# Fitting a minibinder to quinol monooxygenase

The starting design was a 90-residue minibinder that lay against quinol monooxygenase mainly through its second helix. All structures and binding outcomes described here were computed, and none was measured.

Target sequence: MYTVAVSFIVPADRRDEFVAAALEDGRRSTADEPGTRAFDLITDAEDPNRFYLYEAYDDEAAFDAHCEGEHFAKFFEAVGGWAEGPTWLLRGTRVADPATV

Starting binder sequence: MDKKIKKIAEALRNSDDEKLEKAVYLEKGRAQASDNPDKLIKKGAEVIVEIALELIGKELDPKIAEKALRKLVEQGPGESFFDLLIEAAQ

The predicted pose of the binder on its target:
Amino acid sequence: MYTVAVSFIVPADRRDEFVAAALEDGRRSTADEPGTRAFDLITDAEDPNRFYLYEAYDDEAAFDAHCEGEHFAKFFEAVGGWAEGPTWLLRGTRVADPATV
Amino acid sequence: MDKKIKKIAEALRNSDDEKLEKAVYLEKGRAQASDNPDKLIKKGAEVIVEIALELIGKELDPKIAEKALRKLVEQGPGESFFDLLIEAAQ
């Protein structure tokens, strides 16, 4: 499973807007894209303006397909003018027993 | 030259069409999400040029669009793409 994590910093007055856009991207991507396995929005423990996206894909090609898809497009069309990021934190393969996941 | 690019940038700004702005933000996001941003910046600039031609009937120089998009990707939020077009032409 190909795993990515990125961070964003958003203006304080745009936090609710960012949360709504990211949750919609995650909900629709996991529902509509067969290779998108998980999509989590996480707030930083200390900075309320910092968010993380933690994502899992079947493979790197599935991640590329997500980046070319309409849900990714709608997310960046909505937030790309004011959200700072994405800043890469992690990209790699999950170390897990495939028979138990 | 500089005057021509200023006229194109102002025409695009004054078109008041969300299609170009949405495309700019999308292509910025695609490049920022990639581990190979140079190819996506070049491809994104081509998309932007095509939309600009559709909106105002004038060809935006792809090299100038590429420079502007690259600066937008590198400098982050708060930058006007249209101001970056003008800067890239200098």

Along binder helix 2, Lys22 rested on target Glu77, while Tyr25 and Lys28 met the target loop around Gly80. Binder Leu26, Arg30 and Ala33 gathered around target Phe72, and binder Gln32 lay beside target Pro86 and Trp88. In the binder's loops, Asp35 sat near target Glu60, and Pro77 leaned on target Trp82 and Glu84.

Each candidate carried one or two binder mutations and was compared with the parent sequence, meaning the best design up to that point.

## The middle of helix 2

The first candidate carried Gly29Ser, at a glycine that only grazed target Phe72 and Phe76. Predicted binding was sharply reduced, and the mutation was dropped. No reliable bound arrangement emerged, so the cause is uncertain, but there may be too little room beside those rings for even a small side chain.

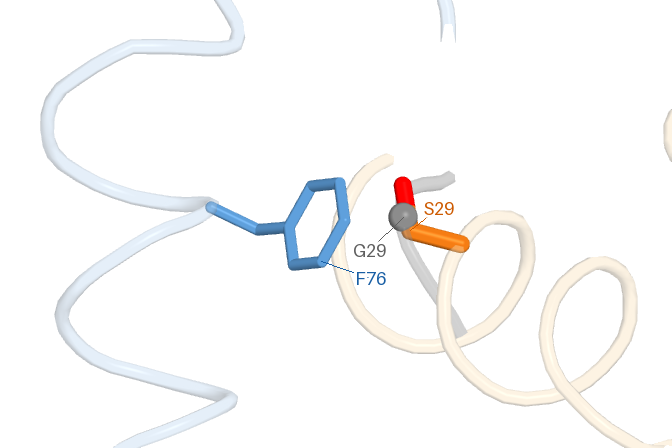
Gly29Ser beside target Phe76, with the old residue in gray, the new side chain in orange and the target in blue. In every panel, a dashed line is a polar contact in that particular model; some don't hold up in repeat predictions, and the text doesn't count them.

Tyr25Thr replaced a ring that lay over target Gly80 and Gly81. This candidate scored below the parent sequence and could not be placed on the target with confidence. Threonine branches close to the backbone, which tends to suit helices poorly, and its hydroxyl may have lacked the reach to be useful.

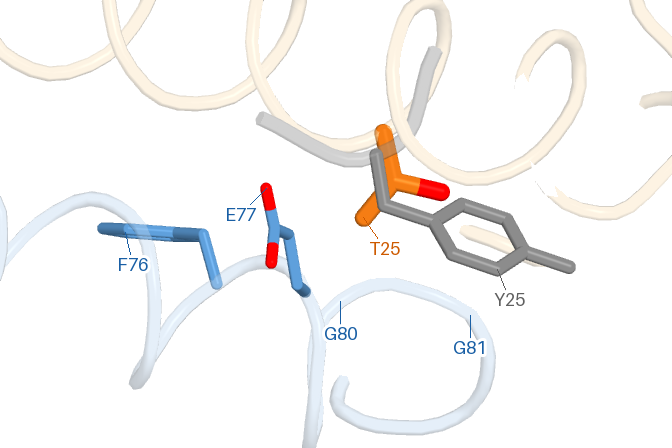
Tyr25Thr with target Phe76, Glu77, Gly80 and Gly81.

Arg30Leu changed a residue that hydrogen-bonded to the backbone of target Cys67 and Glu68 and rested against target Phe72. It was predicted to weaken binding greatly, and the complex was left poorly defined. Leucine's side chain cannot donate hydrogen bonds, so the binder probably lost an anchor on the target helix.

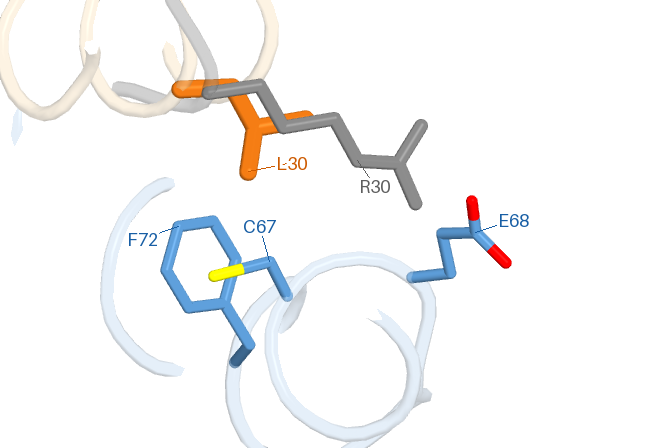
Arg30Leu, overlaid on the earlier design's pose, with target Cys67, Glu68 and Phe72.

## The hydrophobic pocket and its rim

Ala33Met lengthened a helix 2 side chain whose only partner was target Phe72. Predicted binding improved, and this candidate became the parent sequence. The methionine kept that partner and reached target Val6, Phe63, Phe76, Pro86 and Trp88. Its flexible, nonpolar chain apparently filled a pocket between the target's helices and strands that alanine had left open.

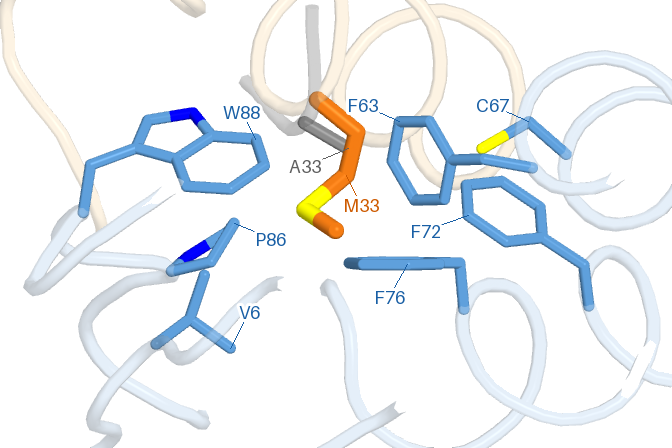
Ala33Met among target Val6, Phe63, Phe72, Phe76, Pro86 and Trp88.

Leu26Ala and Ser34Lys came together. The leucine had covered target Phe72 and Ala73, while the serine, in the loop after helix 2, brushed target Arg91. The pair scored below the parent sequence. Binder Ala26 retained only target Ala73, and binder Met33 lost target Phe76. Salt bridges formed from binder Lys34 to target Asp64 and from binder Asp35 to target Arg91. Lost nonpolar packing may have outweighed these charge pairs, although neither mutation was tested alone.

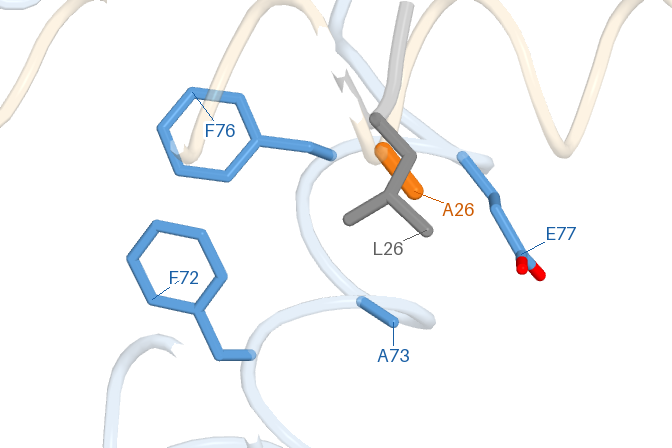
Leu26Ala with target Phe72, Ala73, Phe76 and Glu77.

Gln32Thr altered a residue that leaned on target Pro86 and hydrogen-bonded through its own backbone to target Trp88. Predicted binding was reduced. Threonine preserved both interactions, but neighboring binder Met33 lost touch with target Phe76 while gaining a backbone hydrogen bond to target Arg91. The branched residue may have shifted how the methionine sat.

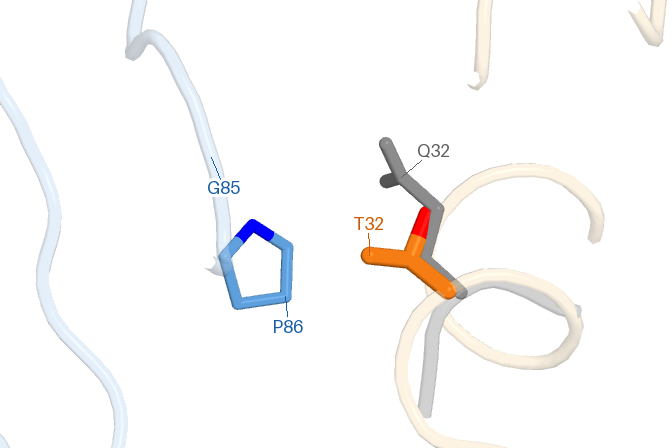
Gln32Thr next to target Gly85 and Pro86.

Met33Trp put an indole in place of the methionine that spanned the pocket from target Val6 to Trp88. The candidate scored far below the parent sequence. Tryptophan touched all the same residues, plus target Phe8, Leu53 and Glu55, so lost contacts do not explain the result. The rigid ring plausibly crowded the pocket or shielded the target glutamate from water.

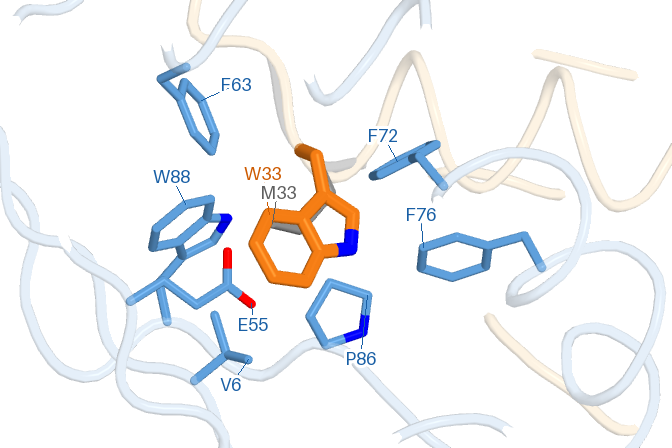
Met33Trp among target Val6, Glu55, Phe63, Phe72, Phe76, Pro86 and Trp88.

Arg30Met returned to the arginine that bonded to the backbone of target Cys67 and Glu68. The mutation was predicted to weaken binding. Methionine still lay against target Phe72 but made neither hydrogen bond. Together with the leucine result, this suggests that arginine's polar tip supplied something nonpolar packing could not replace.

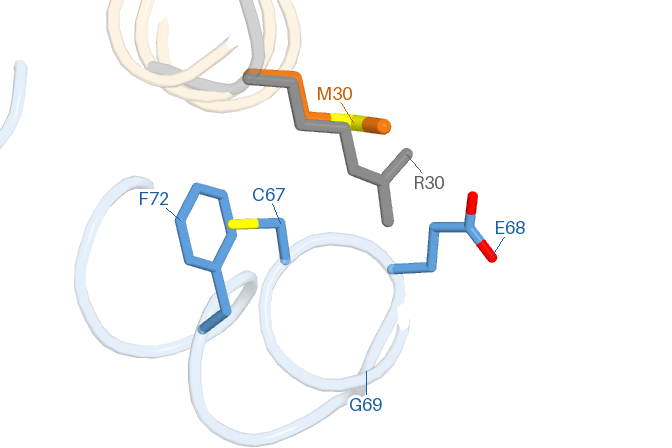
Arg30Met with target Cys67, Glu68, Gly69 and Phe72.

## The target's glycine-rich loop

Tyr25Phe removed just the hydroxyl from the ring lying on target Gly80 and Gly81. Predicted binding fell steeply, with no dependable model of the complex to inspect. One reading is that this position needs some polar character.

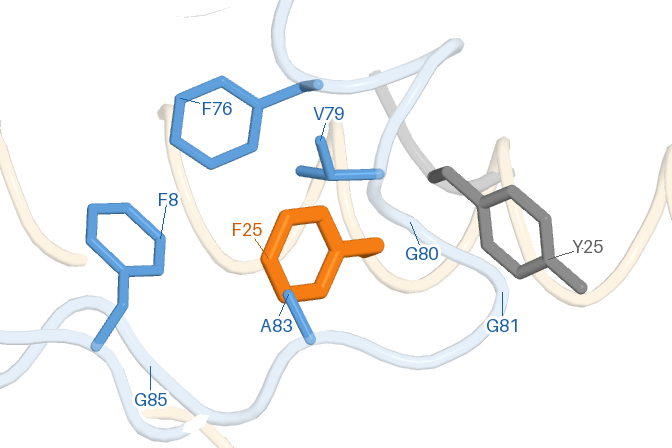
Tyr25Phe with target Phe76, Val79, Gly80, Gly81 and Ala83.

The next candidate combined Lys22His, at the lysine resting on target Glu77, with Tyr25Trp over the two target glycines. It scored below the parent sequence. Both new residues kept the old partners, leaving no evident cause. Less positive charge near the glutamate or extra bulk against the loop could each have contributed.

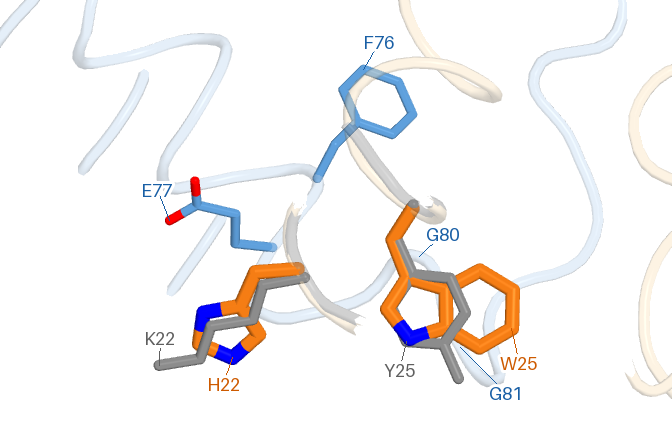
Lys22His and Tyr25Trp with target Phe76, Glu77, Gly80 and Gly81.

Tyr25Asn exchanged the same ring over target Gly80 and Gly81 for a small amide. It was predicted to strengthen binding and joined Met33 in the parent sequence. Asparagine touched only target Gly80, and farther away binder Asp35 formed a salt bridge with target Arg91. A compact polar group without threonine's branching may let the helix settle better against this loop.

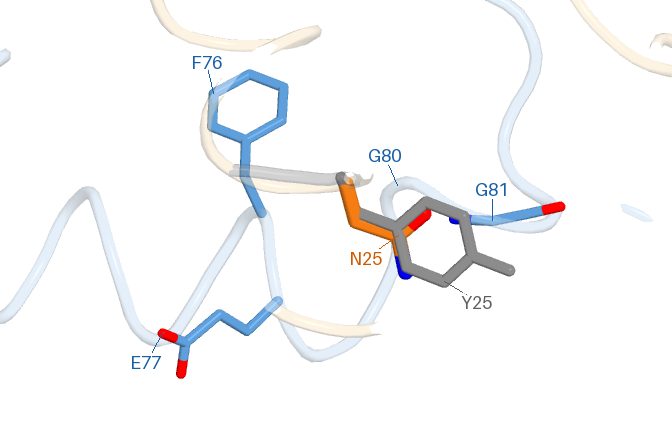
Tyr25Asn facing target Phe76, Glu77, Gly80 and Gly81.

Lys28Tyr was paired with Leu40Val. The lysine had hydrogen-bonded to the backbone of target Gly80, whereas the leucine, in helix 3, had no consistent target partner. Predicted binding improved, and both mutations were carried forward. Binder Tyr28 bonded to the backbone of target Gly85, and binder Asn25 to that of target Glu77. Binder Pro77 picked up packing against target Gly81 and Trp82, while binder Asp35 lost its salt bridge. A closer fit along the loop is a plausible reason, but the two mutations' contributions were not separated.

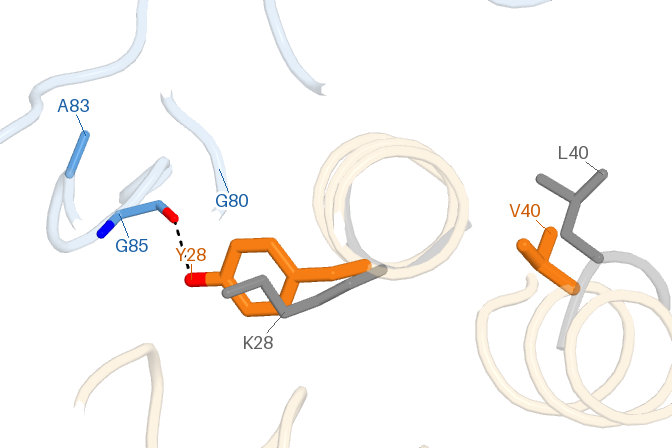
Lys28Tyr and Leu40Val, with target Gly80, Ala83 and Gly85.

## The loop after helix 2

Asp35Gln neutralized a binder carboxylate that sat near the similarly charged target Glu60. Predicted binding was essentially unchanged, so aspartate stayed. Glutamine hydrogen-bonded to target Tyr2 and rested on target Arg91. Such contacts may add little where water competes for the same groups.

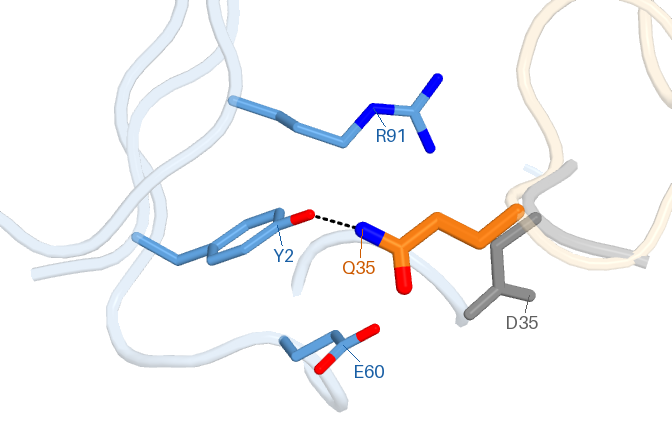
Asp35Gln with target Tyr2, Glu60 and Arg91.

## Side chains along the binder's helices

Tyr28Phe took the hydroxyl off the helix 2 tyrosine that bonded to the backbone of target Gly85. The candidate scored below the parent sequence. Phenylalanine merely skimmed target Gly80 and Gly85, and binder Pro77 lost target Glu84, although binder Asp35 again paired with target Arg91. The hydroxyl therefore seems to help fasten the binder to the target loop.

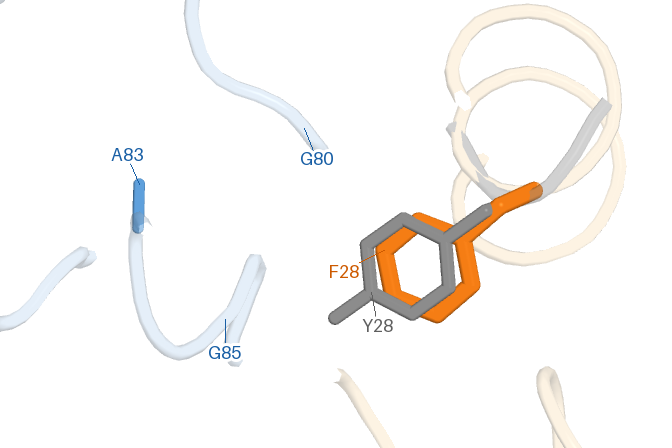
Tyr28Phe beside target Gly80, Ala83 and Gly85.

Tyr28Leu substituted a shorter aliphatic chain for that same link to target Gly85. Predicted binding was greatly reduced. Leucine made only glancing contact with target Gly80, and binder Asn25 lost its hydrogen bond to target Glu77, though the binder's Asp35 salt bridge reappeared. The steeper fall than with phenylalanine suggests that the ring's reach or shape mattered too.

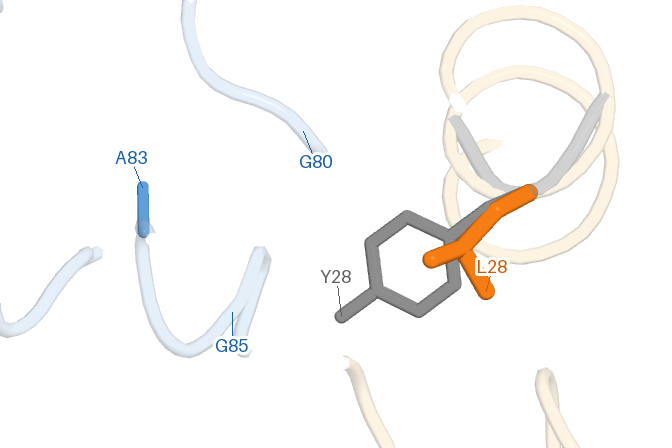
Tyr28Leu beside target Gly80, Ala83 and Gly85.

Leu26Phe enlarged the side chain covering target Phe72 and Ala73. It was predicted to weaken binding severely. The ring kept both partners, but binder Asn25 no longer bonded to target Glu77. The added bulk may have nudged helix 2 out of position.

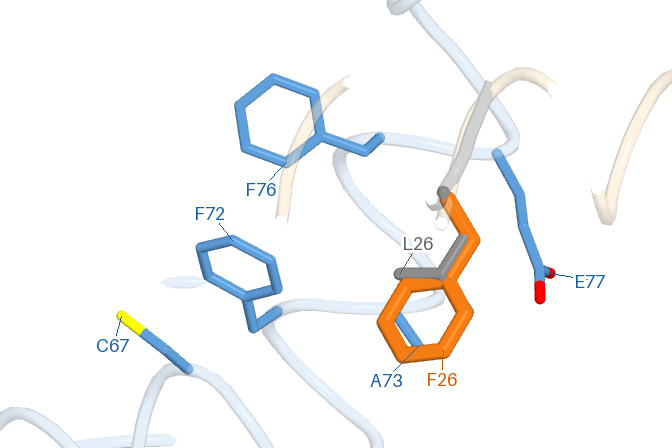
Leu26Phe with target Cys67, Phe72, Ala73, Phe76 and Glu77.

Ser15Leu changed a helix 1 residue that had no lasting contact with the target. The candidate scored about level with the parent sequence and was not adopted. Leucine found no steady partner either, probably because the position lay outside the interface.

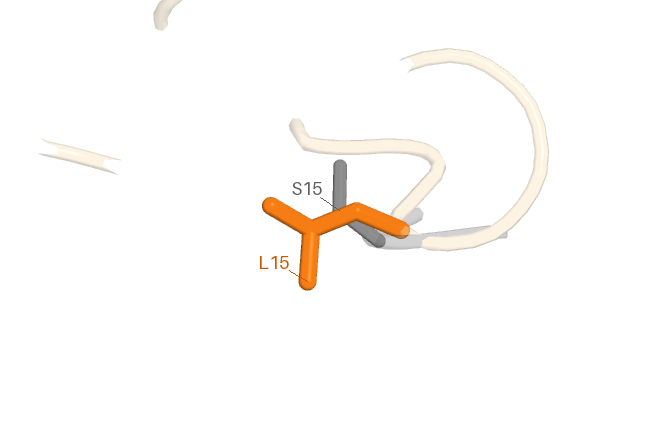
Ser15Leu, with no target residue near enough to be drawn.

## The whole interface

The best design carried Tyr25Asn, Lys28Tyr, Ala33Met and Leu40Val. It scored far above the starting design, and its interface was predicted with confidence.

Final binder sequence: MDKKIKKIAEALRNSDDEKLEKAVNLEYGRAQMSDNPDKVIKKGAEVIVEIALELIGKELDPKIAEKALRKLVEQGPGESFFDLLIEAAQ

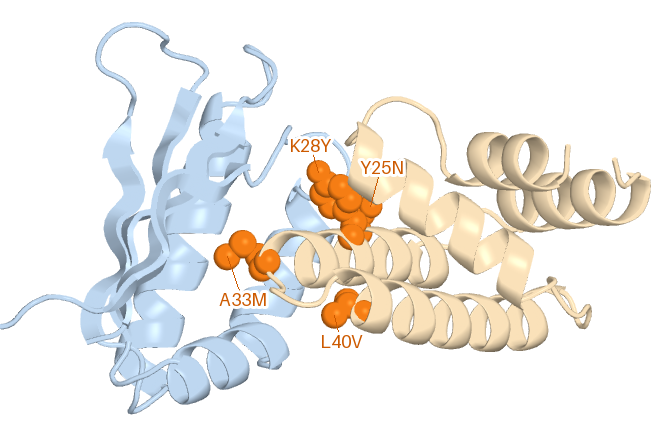
The final complex, with the target in pale blue, the binder in pale orange and side chains that differ from the start as orange spheres.

Against this target, the predictions favor a helix that places a flexible, nonpolar methionine at binder position 33, in the pocket lined by target Val6, Phe63, Phe72, Phe76, Pro86 and Trp88. Beside target Phe72, they favor a medium-sized leucine at binder position 26 and glycine at 29.

Around that core, they favor hydrogen bonds to the target's backbone: binder Arg30 to target Cys67, binder Asn25 to target Glu77, and binder Tyr28 to target Gly85. Binder Lys22, Gln32 and Pro77 complete the surface, while the mutations tried at binder positions 15 and 35 made little difference.

On the binder, the predictions argue against bulky rings at 26 and 33, even a serine at 29, threonine at 25 or 32, and nonpolar replacements at 25, 28 and 30. They favor side chains of the right size with well-placed polar groups over simply adding contacts or salt bridges.